# Swapping side chains on a minibinder for a lipoprotein-sorting protein

The target is an outer membrane lipoprotein-sorting protein from Spirosomataceae, or possibly one domain of it.

Target sequence: MKQLLVTFFLAAVVSTGLYAQTSDAKADSVFLKYYTATGGKALWDSVQTYTLKQAYRAGTANDFDLDIKASVPSQAMVKVRTILKRDFIYGIKATDGWLKIPIGSRDKVTQYQTSNLSDKERENMRRELTDILIPFDDYTTKGYIATVVGTEQINGATATQVELEGKGVKYNLYFDAKTGLLLREKLTLATGEIQTRDHTKYEKSKYGLSYPSETTYVSSIDKKPMKVTTVTDFNVKFAEDPFVK

Starting binder sequence: MDDDDIEEDVAFLAAAVQFFKERGDKKDMKKFLKNIIEQYENDDDGDDDDARELLKFLKDFLAALDSQ

Folding the sequences together gives this model.
């Protein structure tokens, strides 16, 4: 009877301690420094829509452009991946997910084949919707546990490493101890792919928020580094509804 | 007629086929090939030997997939 009660108590304690209520005060301090350095928490909290335009370049056939439009209140994102002047269009809205594959043009109007996104593809884009700008934003609500791991030297800067884990993925985030800016993001996907982004330049948007404008990207699958240039805009009005099939 | 255009089309088709292979989606690949073949047939002016050769290759490839 005593052993059974001890075993039951330990299982209950472990279950309670593993849920998202396990915030880390040291991690929160690191995150606050990032918010302060990039425009302040209040201004970040005012973001409802955003755009992200990126050019990924290694000088190979793998080069591509990425154009993202997103609305957090609408639970919607459209991601356009341009390869060889042709646009593959990924979309989510609420529970729907679609992919538009370019098949040609008629009278200068691009024609598309439409398919459904898989459950995994929709789930990945939902993670991107809330995480691509700031993975740790509202992290306990998003189902992540944050842990300060320690410090590391990155290109001559002392960086504080924070691990963010949940929803089958793991982020390792490296913050410049002096500036509070994010220097490196290492994302381990559920597939085991590791995507590393080293941010080398920040720019301030017209909205007043700072974002990484130059990044080196490496995937564990291809391992060839790509230079990424980024322009981010916030709370833009869309002339036409972009979140349509 | 323009060799640069056909080379760009071949590069795109290779990228698209790789895309479908990574998704493991043979049904959508067959649908894609049928749509591409239709577009090339609608755009065929009859004087582009490279485009006609590509079209024949695409039809043979689709036929091979259908026989599986």
């Amino acid at each position: 009877m005593k052993q059974l009660l001890v075993t039951f108590f330990l299982a209950a304690v472990v279950s309670t301690g593993l849920y998202a209520q396990t915030s880390d005060a040291k991690a929160d301090s690191v995150f606050l420094k990032y918010y302060t350095a990039t425009g302040g928490k209040a201004l970040w909290d005012s973001v409802q829509t955003y755009t992200l335009k990126q050019a990924y370049r290694a000088g190979t056939a793998n080069d591509f452009d990425l154009d993202i439009k997103a609305s957090v209140p609408s639970q919607a994102m459209v991601k356009v991946r341009t390869i060889l002047k042709r646009d593959f269009i990924y979309g989510i809205k609420a529970t729907d997910g679609w992919l538009k594959i370019p098949i040609g043009s008629r009278d200068k109007v691009t024609q598309y084949q439409t398919s459904n996104l898989s459950d995994k593809e929709r789930e990945n884009m939902r993670r991107e919707l809330t995480d691509i700008l700031i993975p740790f934003d509202d992290y306990t609500t998003k189902g992540y546990i944050a842990t300060v791991v320690g410090t590391e030297q990155i290109n001559g800067a002392t960086a504080t490493q924070v691990e963010l884990e949940g929803k089958g993925v793991k982020y390792n985030l490296y913050f410049d101890a002096k500036t509070g800016l994010l220097l490196r993001e290492k994302l381990t996907l559920a597939t085991g792919e590791i995507q590393t982004r080293d941010h080398t330049k920040y720019e301030k948007s017209k909205y007043g928020l700072s974002y990484p404008s130059e990044t080196t990207y490496v995937s564990s699958i291809d391992k060839k580094p790509m230079k990424v240039t980024t322009v981010t805009d916030f709370n833009v009005k869309f002339a036409e509804d972009p979140f349509v099939k | 007629m323009d060799d640069d255009d056909i080379e760009e089309d071949v590069a795109f088709l290779a990228a698209a086929v790789q895309f479908f292979k990574e998704r493991g989606d043979k049904k959508d690949m067959k649908k894609f090939l049928k749509n591409i073949i239709e577009q090339y047939e609608n755009d065929d002016d009859g004087d582009d030997d490279d485009a006609r050769e590509l079209l024949k290759f695409l039809k043979d490839f689709l036929a091979a997939l259908d026989s599986q």

All structures and binding effects here are model predictions, not experimental findings.

## Round 1: E8D and F12Y

The starting binder is our first reference. In its first helix, E8 forms a salt bridge with the target's R86, while F12 rests against target residues R86, F88 and P102. My read on the prediction for E8D with F12Y: probably no real difference in affinity, so the reference stays.

D8 now touches the target's L84 and pairs with its R106. Y12 keeps the old packing and adds a hydrogen bond to the P102 backbone. Preserving both the acid and the ring may explain the tie.

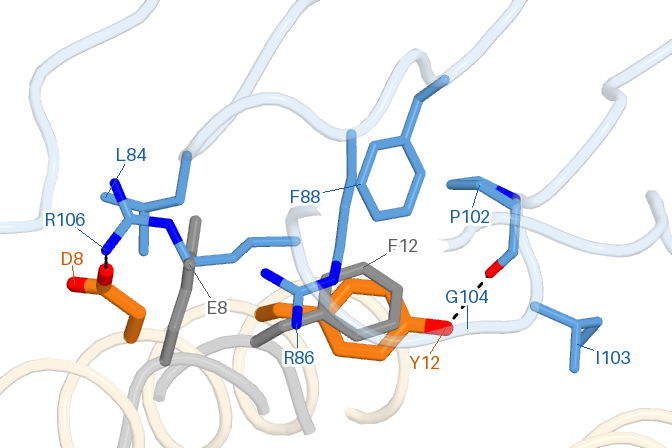
E8D and F12Y near target L84, R86, F88, P102 and R106, with old side chains in gray, new ones in orange and target residues in blue. Dashes in these pictures mark polar contacts in a single prediction; the discussion ignores those that don't recur across predictions.

## Round 2: F61L

F61, in the binder's third helix, has no lasting contact with the target. The binder bearing F61L is predicted to stick about as well as the reference, and the swap is dropped. Leucine stays clear of the target too, which is the likely reason.

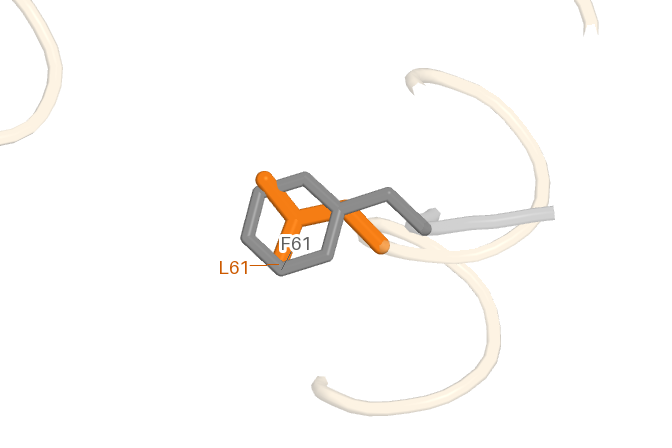
F61L, with no target residue near enough to draw.

## Round 3: F32H

F32, in the binder's second helix, lies against the target's I101 and I103 and makes a backbone hydrogen bond with its Q113. Predicted affinity for the F32H variant goes down, so F32 stays.

The model cannot place this binder with confidence. Histidine is smaller and more polar, and plausibly a poor partner for greasy isoleucines.

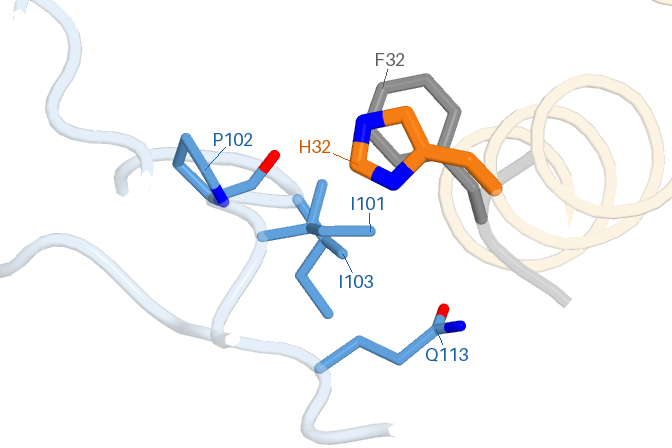
F32H beside target I101, P102, I103 and Q113.

## Round 4: D28F and F32L

These swaps replace F32 and the nearby D28, which hydrogen-bonds to the target's S115 and, through the backbone, to Q113. My read on the modelled pair: probably a loss in affinity, and neither is kept.

Again, no reliable binding arrangement emerges. Leucine may cover the isoleucines too thinly, or F28 may crowd a polar spot; this round cannot separate the two.

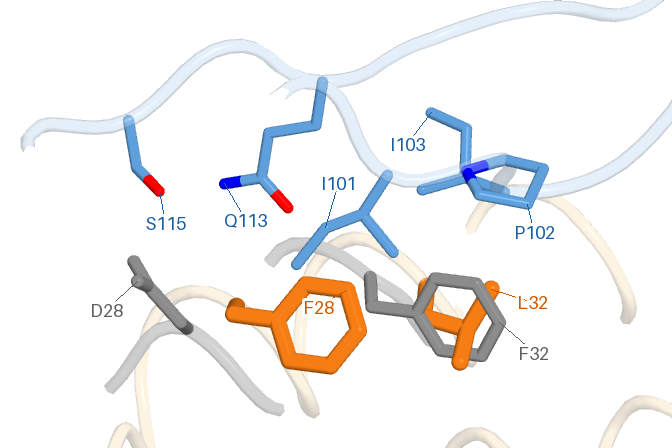
D28F and F32L near target I101, I103, Q113 and S115.

## Round 5: F32W

This swap puts a larger ring system where F32 meets the target's I101 and I103. The binder bearing F32W is predicted to stick better than the reference, and takes its place.

W32 retains the isoleucine packing and the backbone bond with Q113, and adds a hydrogen bond to the target's P102 backbone. Tryptophan offers a broad hydrophobic face together with an NH donor. Histidine has a donor too, so size and greasiness probably matter alongside the bond.

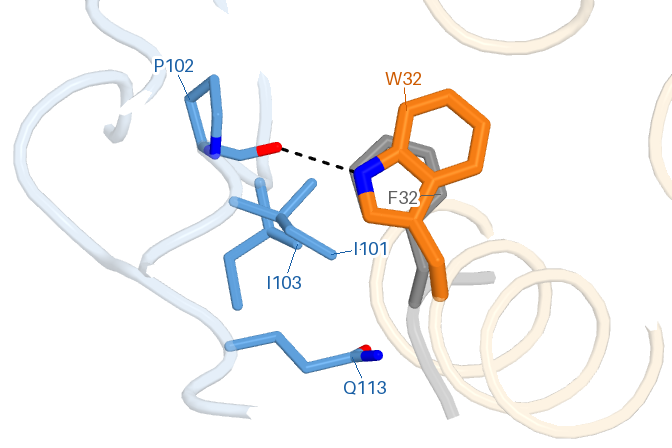
F32W beside target I101, P102, I103 and Q113.

## Round 6: Q39F

Farther along the binder's second helix, Q39 leans on the target's G104. Predicted affinity for the Q39F variant stays about the same, so Q39 remains.

The ring spreads over target I103, G104 and S105, and binder E8 picks up a salt bridge with the target's K85. The contacts don't explain why this brings no clear gain.

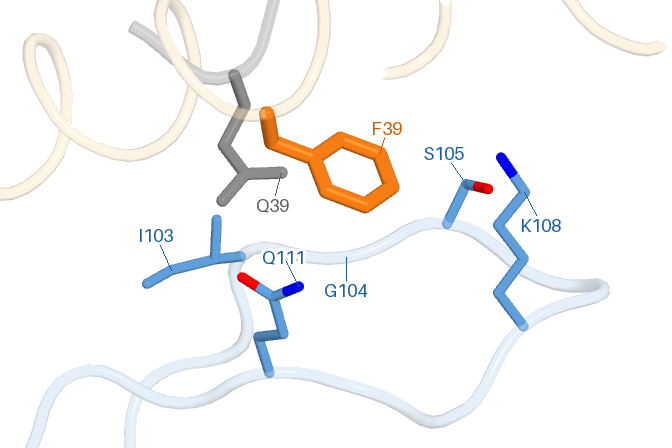
Q39F near target I103, G104, S105, K108 and Q111.

## Round 7: I36R

I36, also in the binder's second helix, sits against the target's I103. My read on the prediction for I36R: probably a gain in affinity. It joins W32 in the reference.

R36 still touches I103 and now hydrogen-bonds to its backbone. Arginine's long carbon stem can stand in for a hydrophobic side chain while its tip reaches a carbonyl, which may account for the gain.

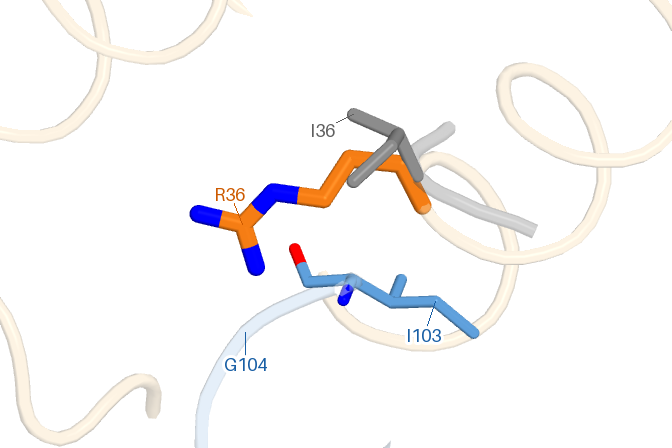
I36R beside target I103 and G104.

## Round 8: F12I

Here a branched side chain replaces the binder's F12 ring, which touches target R86, F88 and P102. The binder bearing F12I is predicted to stick worse than the reference, so F12 stays.

I12 keeps R86 and P102 but trades F88 for I103 and G104. The binder shifts, and its D9 loses the salt bridge to R86. Since tyrosine kept the F88 contact, I suspect it takes a ring to span this patch.

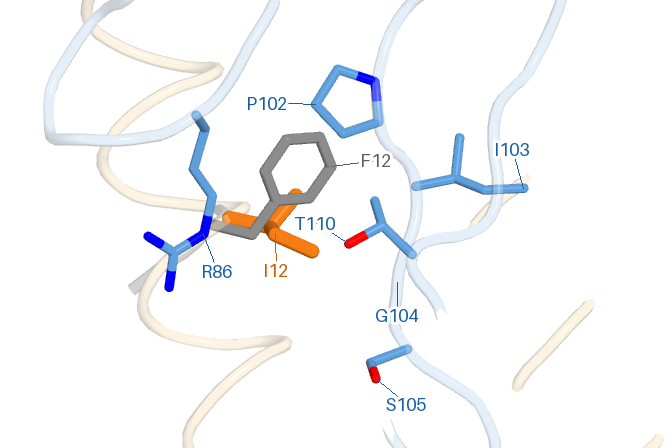
F12I, with the old binder laid onto the new pose, near target R86, P102, I103 and G104.

## Round 9: F20L, D28S and W32F

The binder's F20 touches target I101, D28 bonds to Q113 and S115, and W32 bonds to the P102 backbone while contacting I103 and Q113. Predicted affinity for the triple variant goes down sharply, and all three swaps are discarded.

L20 still reaches I101, but S28 loses the S115 bond and F32 the P102 bond. Binder F19 also leaves I101. Undoing round 5 probably contributes, though the blame cannot be divided.

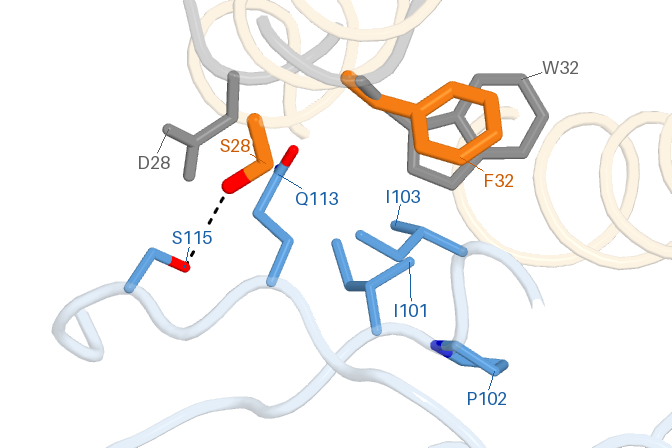
W32F and D28S near target I101, P102, I103, Q113 and S115.

## Round 10: N35A

N35, in the binder's second helix, touches the target's I103 and hydrogen-bonds to its Q113. My read on the modelled N35A: probably no real difference in affinity, and the reference is unchanged.

Alanine keeps the I103 contact and gives up the bond. That bond seems to be worth little, perhaps because water serves these polar groups equally well.

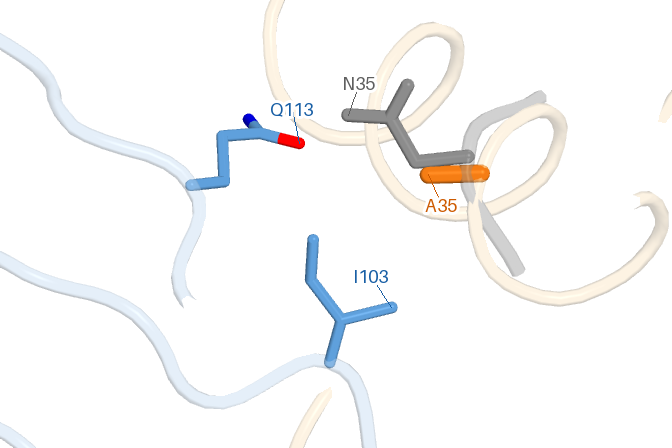
N35A beside target I103 and Q113.

## Round 11: D4G, F12L and F20M

D4, in the binder's opening loop, forms a salt bridge with target R86. F12 covers R86, F88 and P102, and F20 touches I101. The binder bearing all three swaps is predicted to stick worse than the reference, so none carries forward.

G4 has no lasting contact, M20 keeps I101, and L12 misses F88. As in round 8, the binder moves and D9 lets go of R86. That echo points toward the missing ring at 12, though the other swaps may contribute.

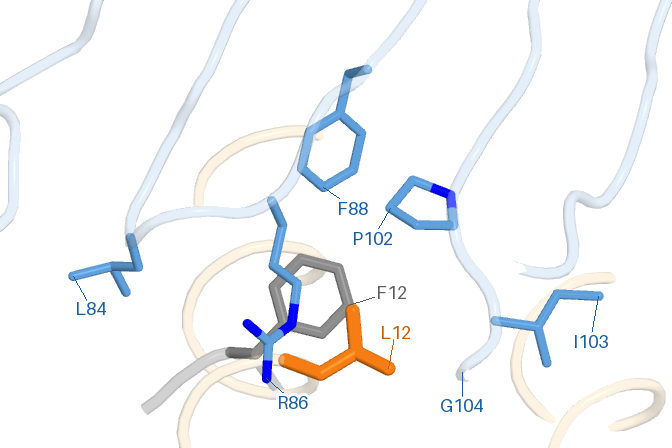
F12L near target L84, R86, F88, P102 and I103.

## Round 12: R23Q

R23, in the binder's first helix, lies along the target's L99 and forms a salt bridge with its E121. Predicted affinity for the R23Q variant goes down steeply, and R23 stays.

Q23 hydrogen-bonds to target Y90 instead. The binder shifts, pulling F12 off F88 and D9 off R86. Arginine's combination of reach and charge appears to hold the whole helix in position.

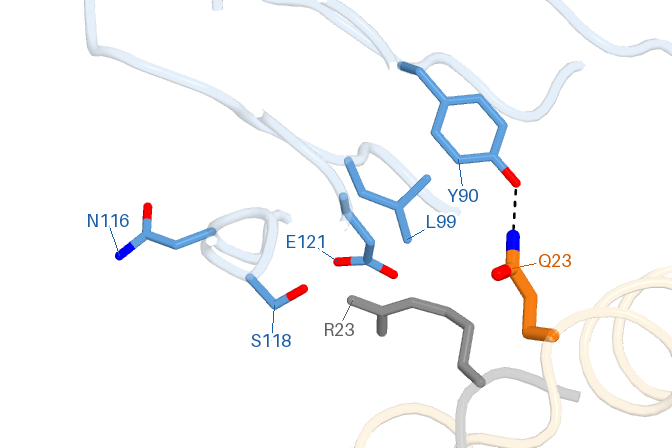
R23Q among target Y90, L99, N116, S118 and E121.

## Round 13: A11L and R23V

The binder's A11 only grazes target L84, while R23 engages L99 and E121. My read on the prediction for A11L with R23V: probably a loss in affinity, so both are set aside.

L11 still only brushes L84. V23 meets target Y90, L117 and E121 and makes backbone bonds with S118, but the binder moves and D28 loses its bonds to Q113 and S115. The missing salt bridge is the likeliest cause, as with glutamine.

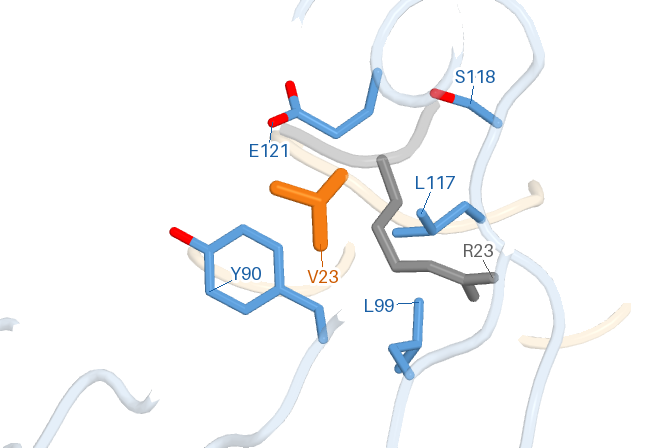
R23V, with the old binder laid onto the new pose, near target Y90, L99, L117, S118 and E121.

## Round 14: F20R

F20, in the binder's first helix, rests on the target's I101. The binder bearing F20R is predicted to stick far worse than the reference, which keeps F20.

The model finds no trustworthy placement. Leucine and methionine at least preserved the I101 contact, so a charge on this hydrophobic surface is probably costly.

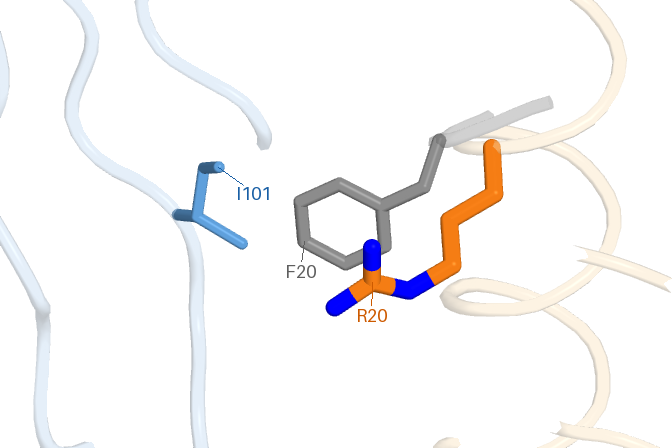
F20R beside target I101.

## Round 15: E8T and Q39F

In the current reference, binder E8 only skims target K85 and R86, and Q39 lightly touches I103, G104, S105 and Q111. Predicted affinity for the double variant goes up, and both swaps enter the reference.

T8 makes little contact. F39 settles onto all of Q39's neighbors plus R106, with which it also makes a backbone hydrogen bond. Binder D3 gains a backbone bond with target S105, while R36 loses its I103 packing. Q39F alone was neutral before R36 arrived, so the gain may depend on R36, T8 or both.

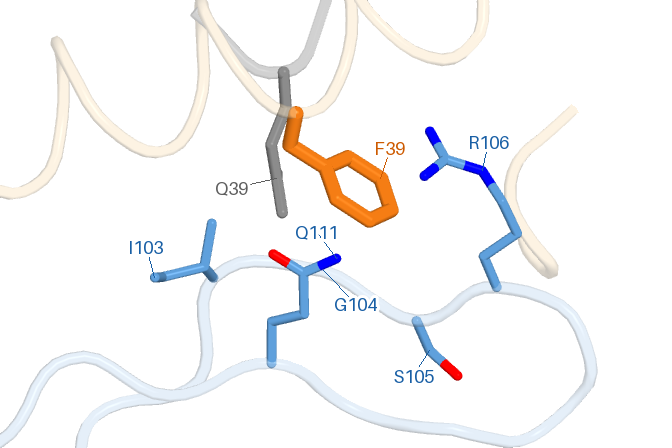
Q39F against target I103, G104, S105, R106 and Q111.

## Round 16: F39N and N42R

The binder's F39 covers the target's I103 to R106 stretch and Q111, and N42 just reaches R106. My read on the modelled F39N with N42R: probably a large loss in affinity. Neither is kept.

N39 is left with a hydrogen bond to Q111, R42 puts its positive charge beside R106, and binder D3 loses its hold on target S105 to D107. Lost packing and charge repulsion could each be responsible.

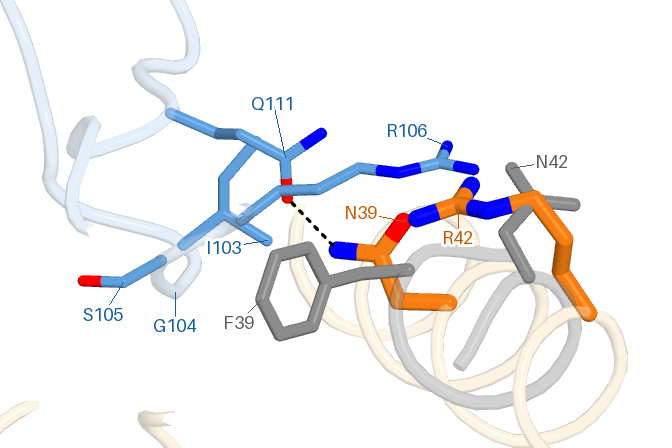
F39N and N42R near target I103, G104, S105, R106 and Q111.

## Round 17: D2S

D2, in the binder's opening loop, has only a glancing contact with target S105. The binder bearing D2S is predicted to stick about as well as the reference, so D2 stays. Serine merely brushes S105 and R106, probably too lightly to matter.

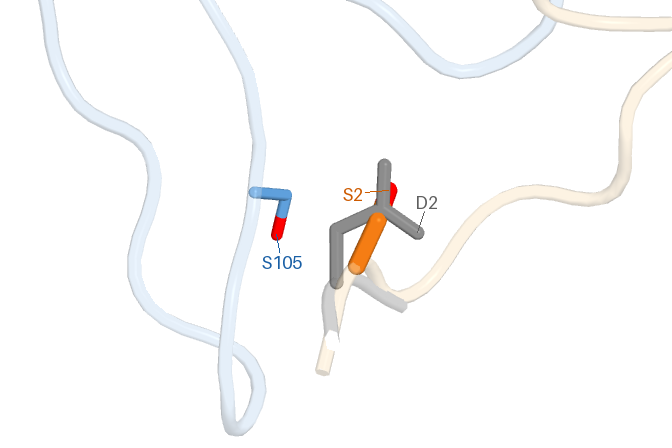
D2S beside target S105.

## Round 18: A11L, A15Y and D28G

In the binder's first helix, A11 grazes target L84 and A15 makes no lasting contact. In the second, D28 bonds to target Q113 and S115. Predicted affinity for this variant goes up, and all three swaps carry forward.

L11 now packs against L84, and Y15 reaches target I83 and F88 while hydrogen-bonding to R81. G28 keeps the backbone bond with Q113 but gives up S115. Binder D4 gains a salt bridge with target K85, while D3 loses contacts with R106 to K108. Filling the space above the small alanines plausibly helps, but no single swap can claim the credit.

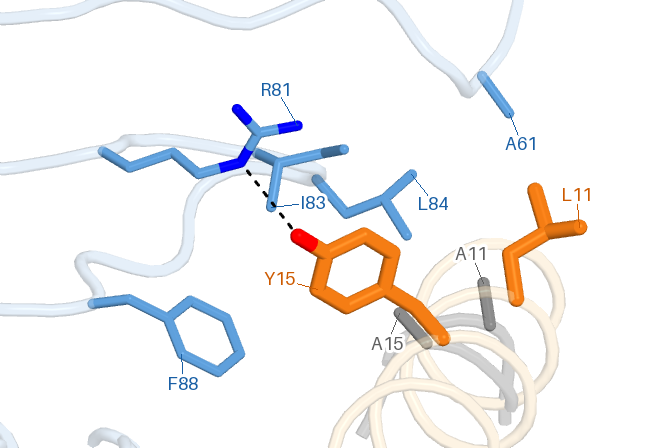
A11L and A15Y near target A61, R81, I83, L84 and F88.

## The final design

The best design overall comes from round 18 and carries E8T, A11L, A15Y, D28G, F32W, I36R and Q39F. It is predicted to bind far better than the starting binder, with a confidently modelled interface.

Final binder sequence: MDDDDIETDVLFLAYAVQFFKERGDKKGMKKWLKNRIEFYENDDDGDDDDARELLKFLKDFLAALDSQ

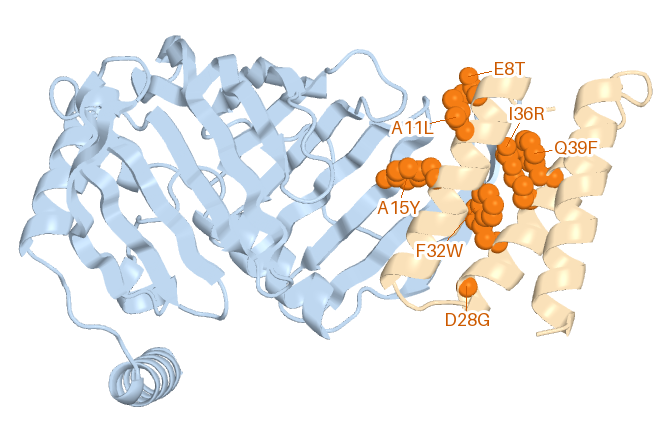
The final complex, with the target in pale blue, the binder in pale orange and side chains that differ from the start as orange spheres.

## What this target wants

The predictions favor aromatic side chains over the target's hydrophobic strands. On the binder's first helix, that means a ring at 12 to reach F88, with F19 and F20 covering I101. Arginine at 23 is favored for spanning L99 and pairing with E121. L11 and Y15, which arrived as part of a group, extend the interface to L84, I83 and R81.

On the second helix, W32 and R36 each improve predicted binding as single swaps, and both hydrogen-bond to the target's backbone, at P102 and I103. F39 covers G104 to R106, though its benefit appears only in combination. Acidic binder residues such as D4 and D9 complement the target's K85 and R86, while the side-chain hydrogen bonds at 28 and 35 look dispensable.

The predictions argue against aliphatic replacements at 12, arginine at 20, neutral residues at 23 and smaller side chains at 32. More tentatively, they also disfavor stripping the ring from 39 while placing a positive charge beside the target's R106.